# Reading a minibinder interface on Immunity protein 8

The target is Immunity protein 8 of a polymorphic toxin system from Hyphomicrobiales, possibly just one domain of it, and the binder is a 64-residue miniprotein.

Target sequence: MKVTAAGIDRIKIGNADASGHGAHFVVWLYLQVDEGGTQTGQELVVSIPYDPQMTFDDLATQAFEKAHAMLRACCEIDESMWWKQFNRSLAPLPEWTPGAQ

Starting binder: SRERELGAMRFEEFERIIDESPDPTVTLRALIEAPDGELLENTLRLRREADGSYEIRVFTEPVN

All structures and binding effects here are computed estimates, and only experiments could confirm them.

The site has two parts. A target strand running from Ile8 to Gly14 pairs with the binder's third strand through backbone hydrogen bonds from binder Tyr54, Ile56 and Val58. Alongside, binder Glu55 and Arg57 form salt bridges with target Arg10 and Asp9, respectively.

Nearby, the target's Tyr50 to Thr55 loop leads into a helix bearing Phe56 and Leu59. The binder's opening loop and first helix lie here, with binder Phe11 among target Ile11, Phe25, Pro52, Thr55, Phe56 and Leu59.

Each design adds substitutions to the parent, the best binder up to that point. They come in groups, so their individual effects can only be inferred.

## 1. F14Y+G52E+R57H

This combination is computed to be unfavorable. In the binder's third strand, His57 still touches target Arg10 but lacks arginine's salt bridge to target Asp9. Binder Tyr14 keeps the contact with target Phe56, and binder Glu52 only grazes target Asn15. The bridge is the most visible loss, though not necessarily the cause.

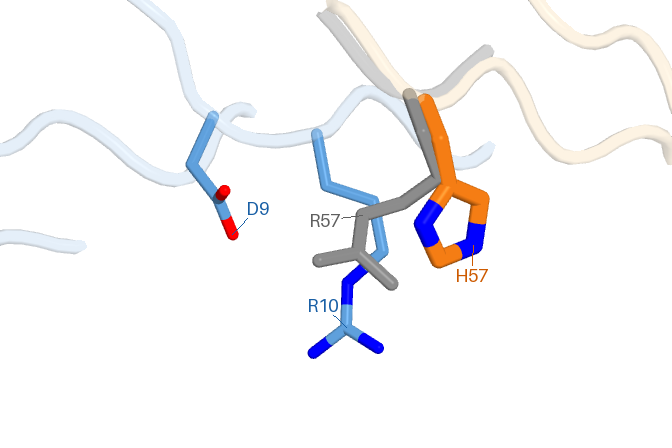
R57H beside target Asp9 and Arg10, with the old side chain gray, the new one orange and target residues blue. Here and below, any dashes link polar atoms that lie close in one sampled model; a bond that most other predictions lack is treated as absent in the text.

## 2. F14Y+Y54N+E55D

Predicted affinity decreases. Binder Asn54 keeps the backbone bond to target Ile13 but loses the ring's contact with it, and binder Tyr14 hardly reaches target Phe56. Binder Asp55 still pairs with target Arg10, while the bridge from binder Arg57 disappears. Several small losses may add up.

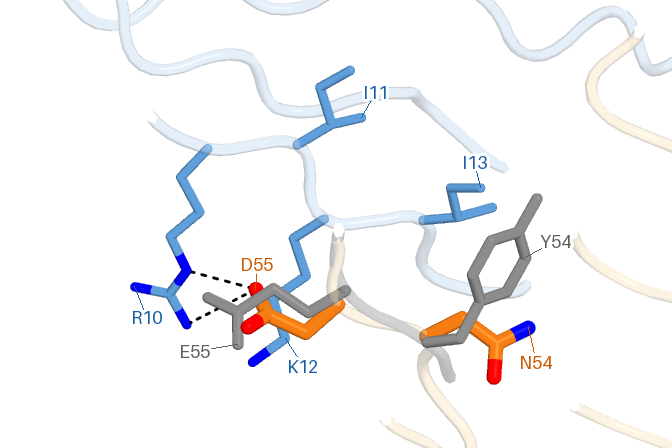
Y54N+E55D with target Arg10, Ile11, Lys12 and Ile13.

## 3. G7A+R10I+E12R

The calculation strongly disfavors this design and cannot place it reliably. In the parent, binder Gly7 makes backbone bonds to target Phe56 and Asp57, while binder Arg10 and Glu12 hydrogen-bond to target Gln53. Alanine may restrict the loop's shape, and isoleucine has no side-chain group for hydrogen bonding.

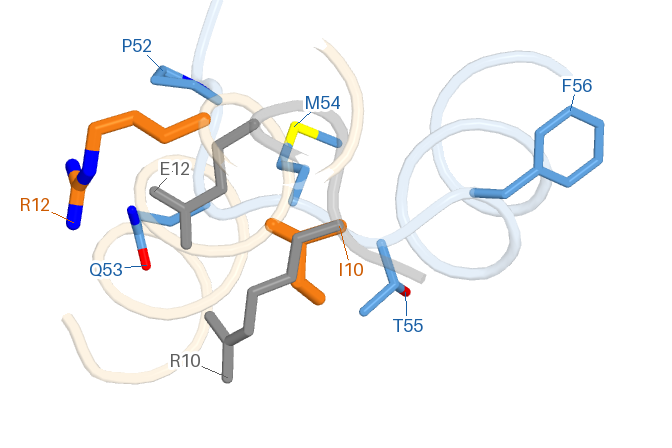
R10I+E12R overlaid on the parent's pose, near target Pro52 through Phe56.

## 4. E12K+L44P+E55S

These substitutions underperform in silico. Binder Lys12 keeps the bonds to target Pro52 and Gln53 despite its reversed charge. However, binder Pro44 gives up leucine's contact with target Phe56, and binder Ser55 cannot form the salt bridge to target Arg10. Proline, lacking a backbone NH, may also disturb the binder's second strand.

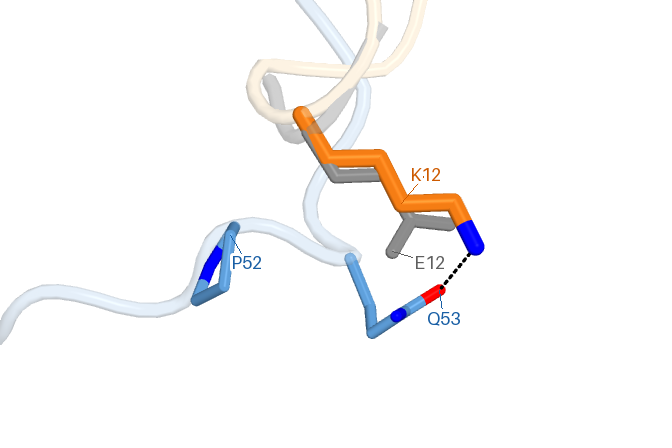
E12K next to target Pro52 and Gln53.

## 5. R10K+F11L+R57H

The trio is predicted to be harmful. Binder Leu11 stays in place but no longer reaches target Ile11 or Phe56, suggesting that it fills the pocket less well than a ring. Binder Lys10 keeps the bond to target Gln53 but leaves target Met54, and both salt bridges along the strand vanish.

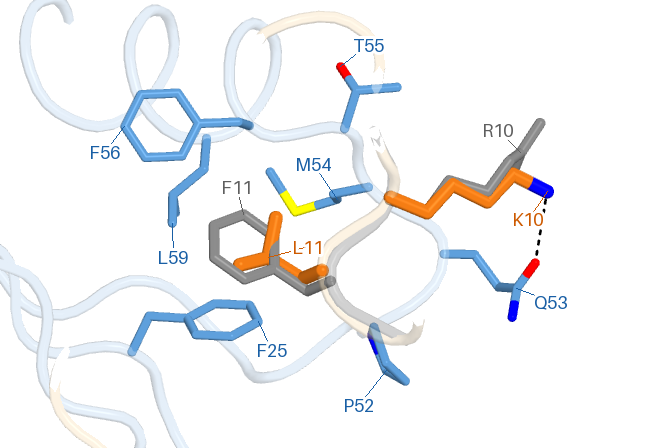
F11L+R10K among target Phe25, Pro52 through Phe56, and Leu59.

## 6. E15L+E49Y+Y54H

Predicted affinity is essentially unchanged, and the parent stays. Binder Leu15 cannot hydrogen-bond to target Tyr50, binder His54 holds target Ile13 only through the backbone, and binder Tyr49 makes no lasting contact. The salt bridge from binder Glu55 goes too. These interactions seem dispensable here, unless something unseen compensates.

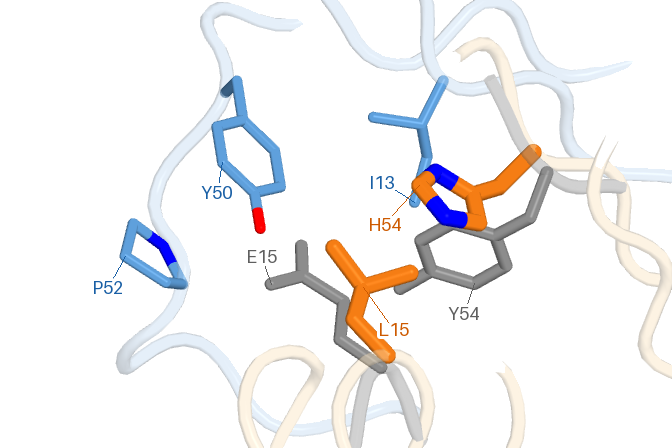
Y54H+E15L with target Ile13, Tyr50 and Pro52.

## 7. R10Y+E12Y+I56V

This set is computed to be highly unfavorable, with no trustworthy binding geometry. Bulky rings replace both flexible binder side chains beside target Gln53, and may fit poorly against that loop. The binder's Val56 also trims a strand residue that pairs with target Ile11.

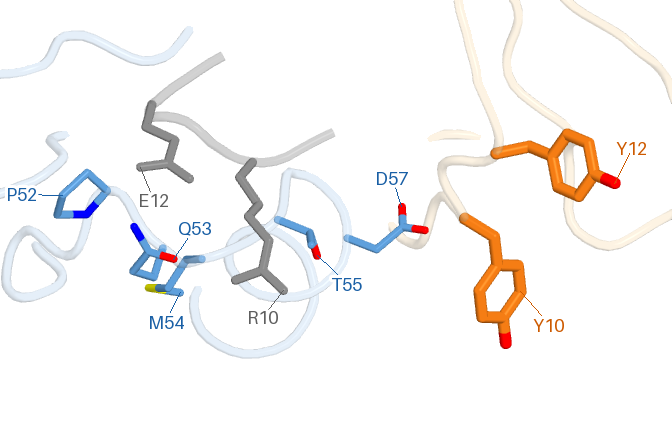
R10Y+E12Y superimposed on the parent's pose, by target Pro52 through Thr55 and Asp57.

## 8. L6K+F11S+F14L

Predicted affinity falls sharply, and the binder's position becomes uncertain. In the parent, all three binder residues lie near target Phe56, although Leu6 only brushes it. A small, polar serine at binder position 11 would leave the hydrophobic pocket largely empty, making it the likeliest cause.

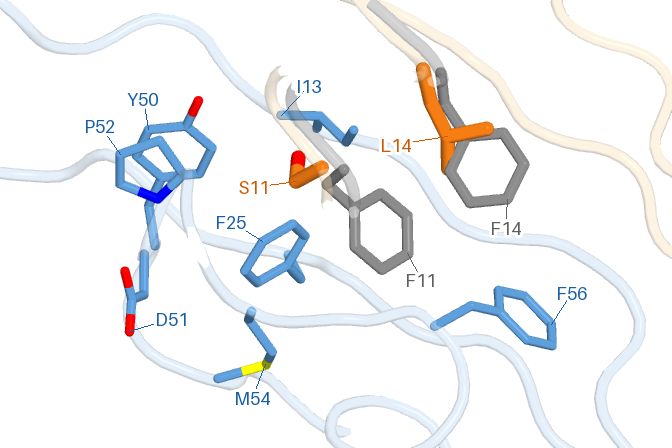
F11S+F14L with target residues including Ile13, Phe25, Pro52 and Phe56.

## 9. N42R+E55W+T60I

The calculation favors this design, and it becomes the parent. Binder Trp55 trades the salt bridge for broad contact with target Arg10, Lys12 and Trp28. Arginine and lysine have long hydrocarbon stems that can support an indole ring, which plausibly explains the gain. Binder Arg42 only skims target Phe56 and Asp57, and binder Ile60 makes no lasting contact, though either could contribute.

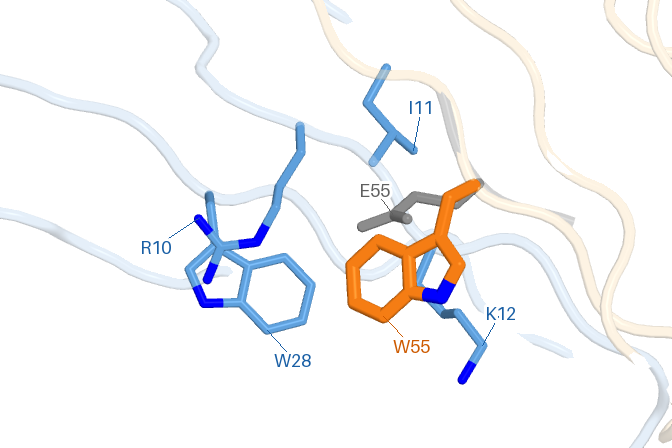
E55W with target Arg10, Ile11, Lys12 and Trp28.

## 10. A8L+E12M+L44M

These changes are predicted to be very harmful, leaving no dependable model of the complex. Methionine at binder position 12 removes the carboxylate beside target Gln53. Binder Leu8 adds bulk near target Thr55 and Asp57, and binder Met44 replaces a leucine resting on target Phe56. Which matters most is unclear.

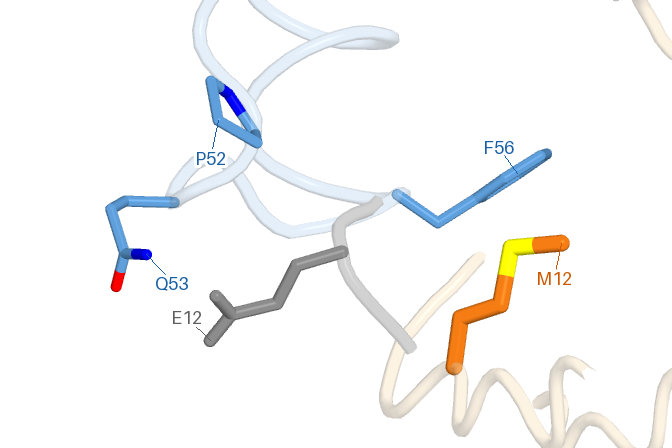
E12M laid over the parent's pose, near target Pro52, Gln53 and Phe56.

## 11. F11R+E15V+I56L

The design underperforms badly in silico and cannot be positioned with confidence. Binder Arg11 would bring a charge among target Phe25, Phe56 and Leu59, which is probably costly. Binder Val15 also removes the side-chain partner of target Tyr50, and binder Leu56 reshapes the surface facing target Ile13.

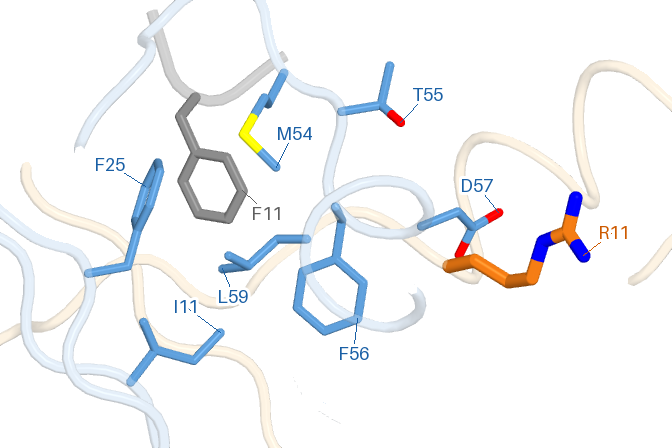
F11R overlaid on the parent's pose, with target residues including Ile11, Phe25, Phe56 and Leu59.

## 12. A8K+A30D+R57T

Predicted affinity increases, and all three substitutions carry forward. The contacts do little to explain why. Binder Lys8, like the alanine before it, only brushes target Thr55 and Asp57, and binder Asp30 has no stable target partner. Binder Thr57 has less contact with target Arg10 than arginine did. Removing a positive charge there might help, although His57 appeared only in disfavored designs.

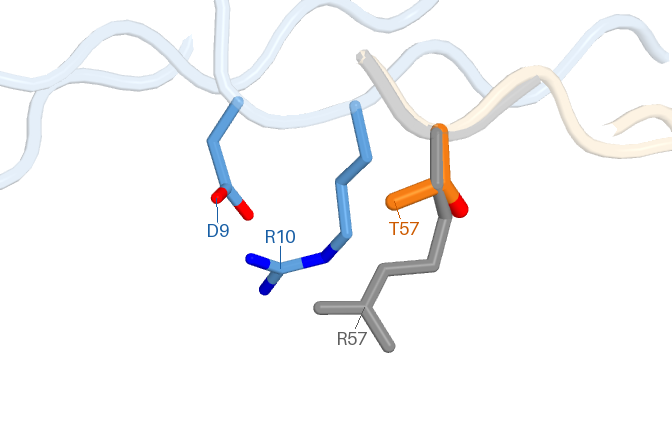
R57T beside target Asp9 and Arg10.

## 13. F14L+S53E+Y54S

This group is disfavored by the calculation. Binder Leu14 loses touch with target Phe56, and binder Ser54 keeps only its backbone bond to target Ile13. Binder Glu53 reaches target Lys12, and binder Arg42 gains a salt bridge to target Asp57, but these apparently fail to offset the thinner hydrophobic contact.

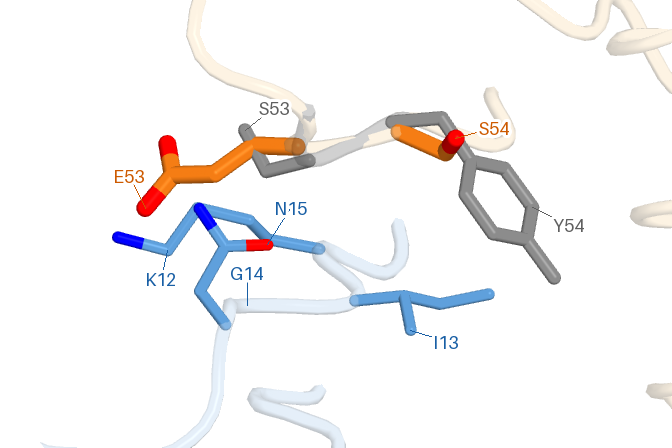
S53E+Y54S along target Lys12, Ile13, Gly14 and Asn15.

## 14. M9Y+F11D+W55E

A large drop in affinity is predicted, with no reliable placement of the binder. Binder Asp11 would put a carboxylate in the hydrophobic pocket, while binder Glu55 removes the ring lying against target Trp28. Binder Tyr9 alters a loop residue whose backbone bonds to target Phe56. Both aromatic losses could contribute.

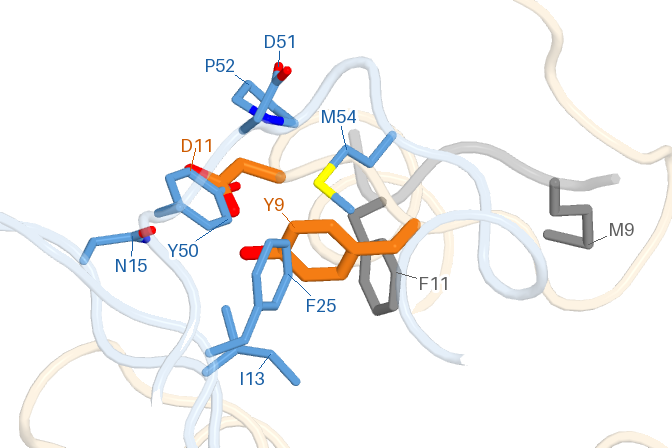
F11D+M9Y set onto the parent's pose, with target residues including Ile13, Phe25, Pro52 and Met54.

## 15. R10T+S53Q+I56W

These substitutions are computed to be strongly unfavorable. Binder Thr10 loses the hydrogen bond to target Gln53, and binder Gln53 makes only glancing contacts. Binder Trp56 touches target Ile11 and Ile13, but binder Phe11 loses target Ile13 and Pro52. The larger ring may crowd the space beside Phe11.

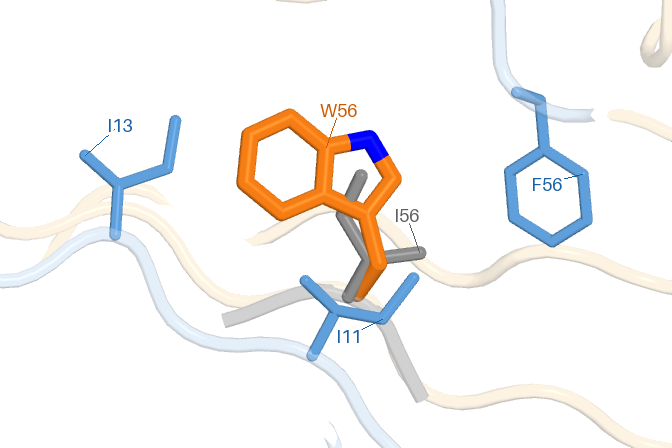
I56W with target Ile11, Ile13 and Phe56.

## 16. R2P+Y54K+W55D

Predicted binding weakens. Binder Asp55 restores a salt bridge to target Arg10 but surrenders tryptophan's contacts with target Ile11, Lys12 and Trp28. Binder Lys54 loses the side-chain contact with target Ile13, and binder Pro2 has no lasting partner. The charge pair appears a poor exchange for the ring.

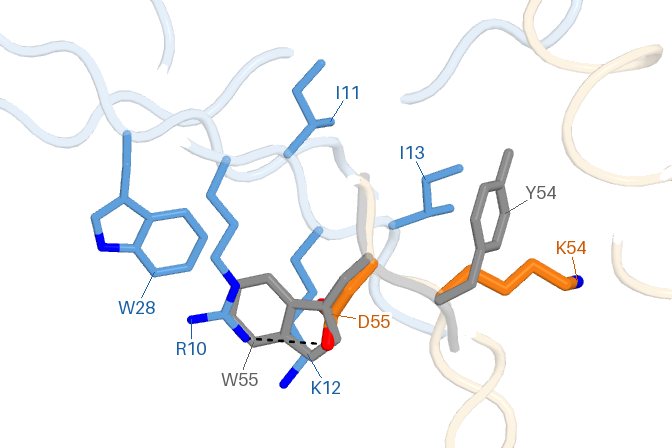
W55D+Y54K against target Arg10 through Ile13 and Trp28.

## 17. K8S+F11V+I56W

This design falls far below the parent in silico. Binder Val11 keeps its backbone bonds, but its short side chain reaches only target Phe25 and Pro52, losing Phe56 and Leu59 among others. Binder Trp56 adds contact with target Ile11 without rescuing the design, and binder Ser8 remains peripheral. An underfilled pocket and a bulky neighbor may both hurt.

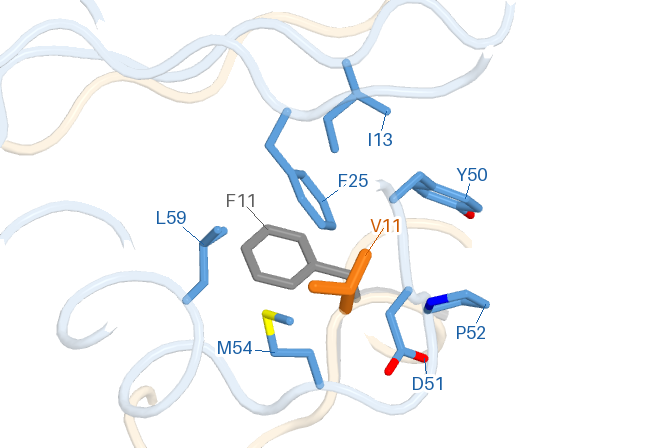
F11V with target residues including Ile13, Phe25, Pro52 and Leu59.

## 18. R42F+S53Q+I56V

The calculation disfavors this combination. Binder Phe42 gains contact with target Phe56, and binder Gln53 with target Lys12. Binder Val56, however, shifts its contact from target Ile13 to Ile11, while binder Phe11 loses target Met54 and binder Trp55 loses target Ile11. New contacts at the rim may not repay a looser center.

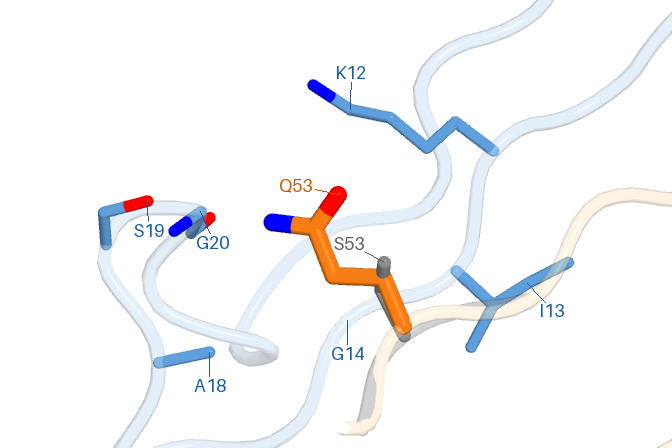
S53Q near target Lys12 through Gly14 and Ala18 through Gly20.

## 19. E15M+Y54L+W55D

Predicted affinity declines. Binder Leu54 preserves the contact with target Ile13, while binder Met15 loses the hydrogen bond to target Tyr50. Binder Asp55 again pairs with target Arg10 at the expense of target Ile11, Lys12 and Trp28. Since design 6 tolerates losing the Tyr50 bond, the missing tryptophan is the stronger suspect.

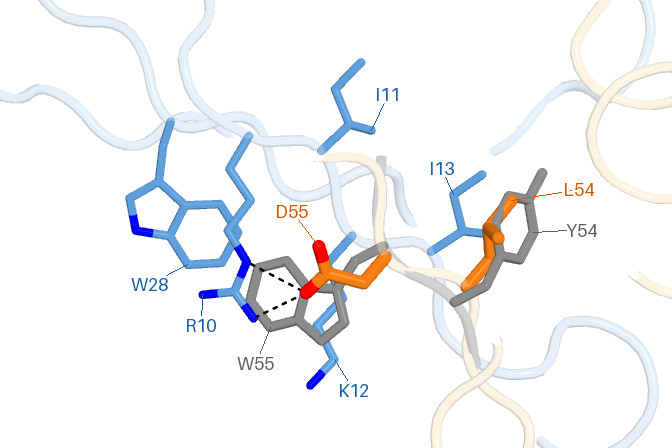
W55D+Y54L with target Arg10 through Ile13 and Trp28.

## What this target wants from a binder

Design 12 is the best overall, carrying A8K+A30D+N42R+E55W+R57T+T60I. It is predicted to bind far better than the starting binder, with a confidently modelled interface.

Final binder: SRERELGKMRFEEFERIIDESPDPTVTLRDLIEAPDGELLERTLRLRREADGSYWITVFIEPVN

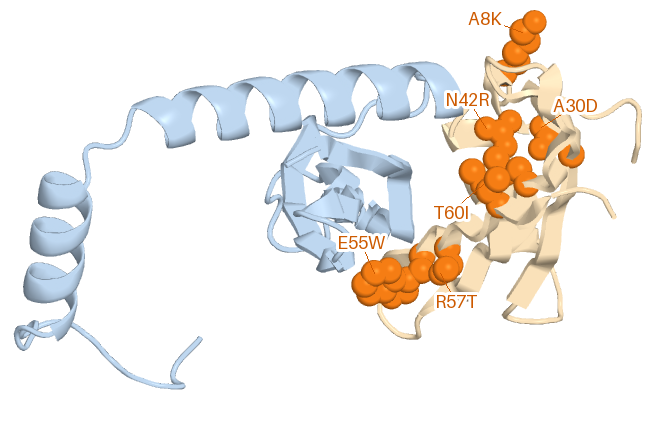
The final complex, with the target pale blue, the binder pale orange and side chains that differ from the start as orange spheres.

The predictions favor phenylalanine at binder position 11, filling the pocket around target Phe25, Pro52, Phe56 and Leu59. Every design with a smaller or charged residue there fares worse, although none changes it alone. Binder Phe14 and Leu44 add hydrophobic cover over target Phe56.

Along the paired strand, they favor backbone bonds from binder positions 54, 56 and 58, with tryptophan at 55 spanning target Arg10, Lys12 and Trp28. Isoleucine appears to be the right size at binder position 56. Position 54 can accept histidine in place of tyrosine, and the short, neutral threonine serves at 57.

At the target's loop, the favored designs keep binder Gly7 for backbone bonding, plus long, polar Arg10 and Glu12 facing target Gln53. The calculations argue against hydrophobic or aromatic replacements for that pair, proline at binder position 44, extra bulk at 56, and trading Trp55 for a salt bridge.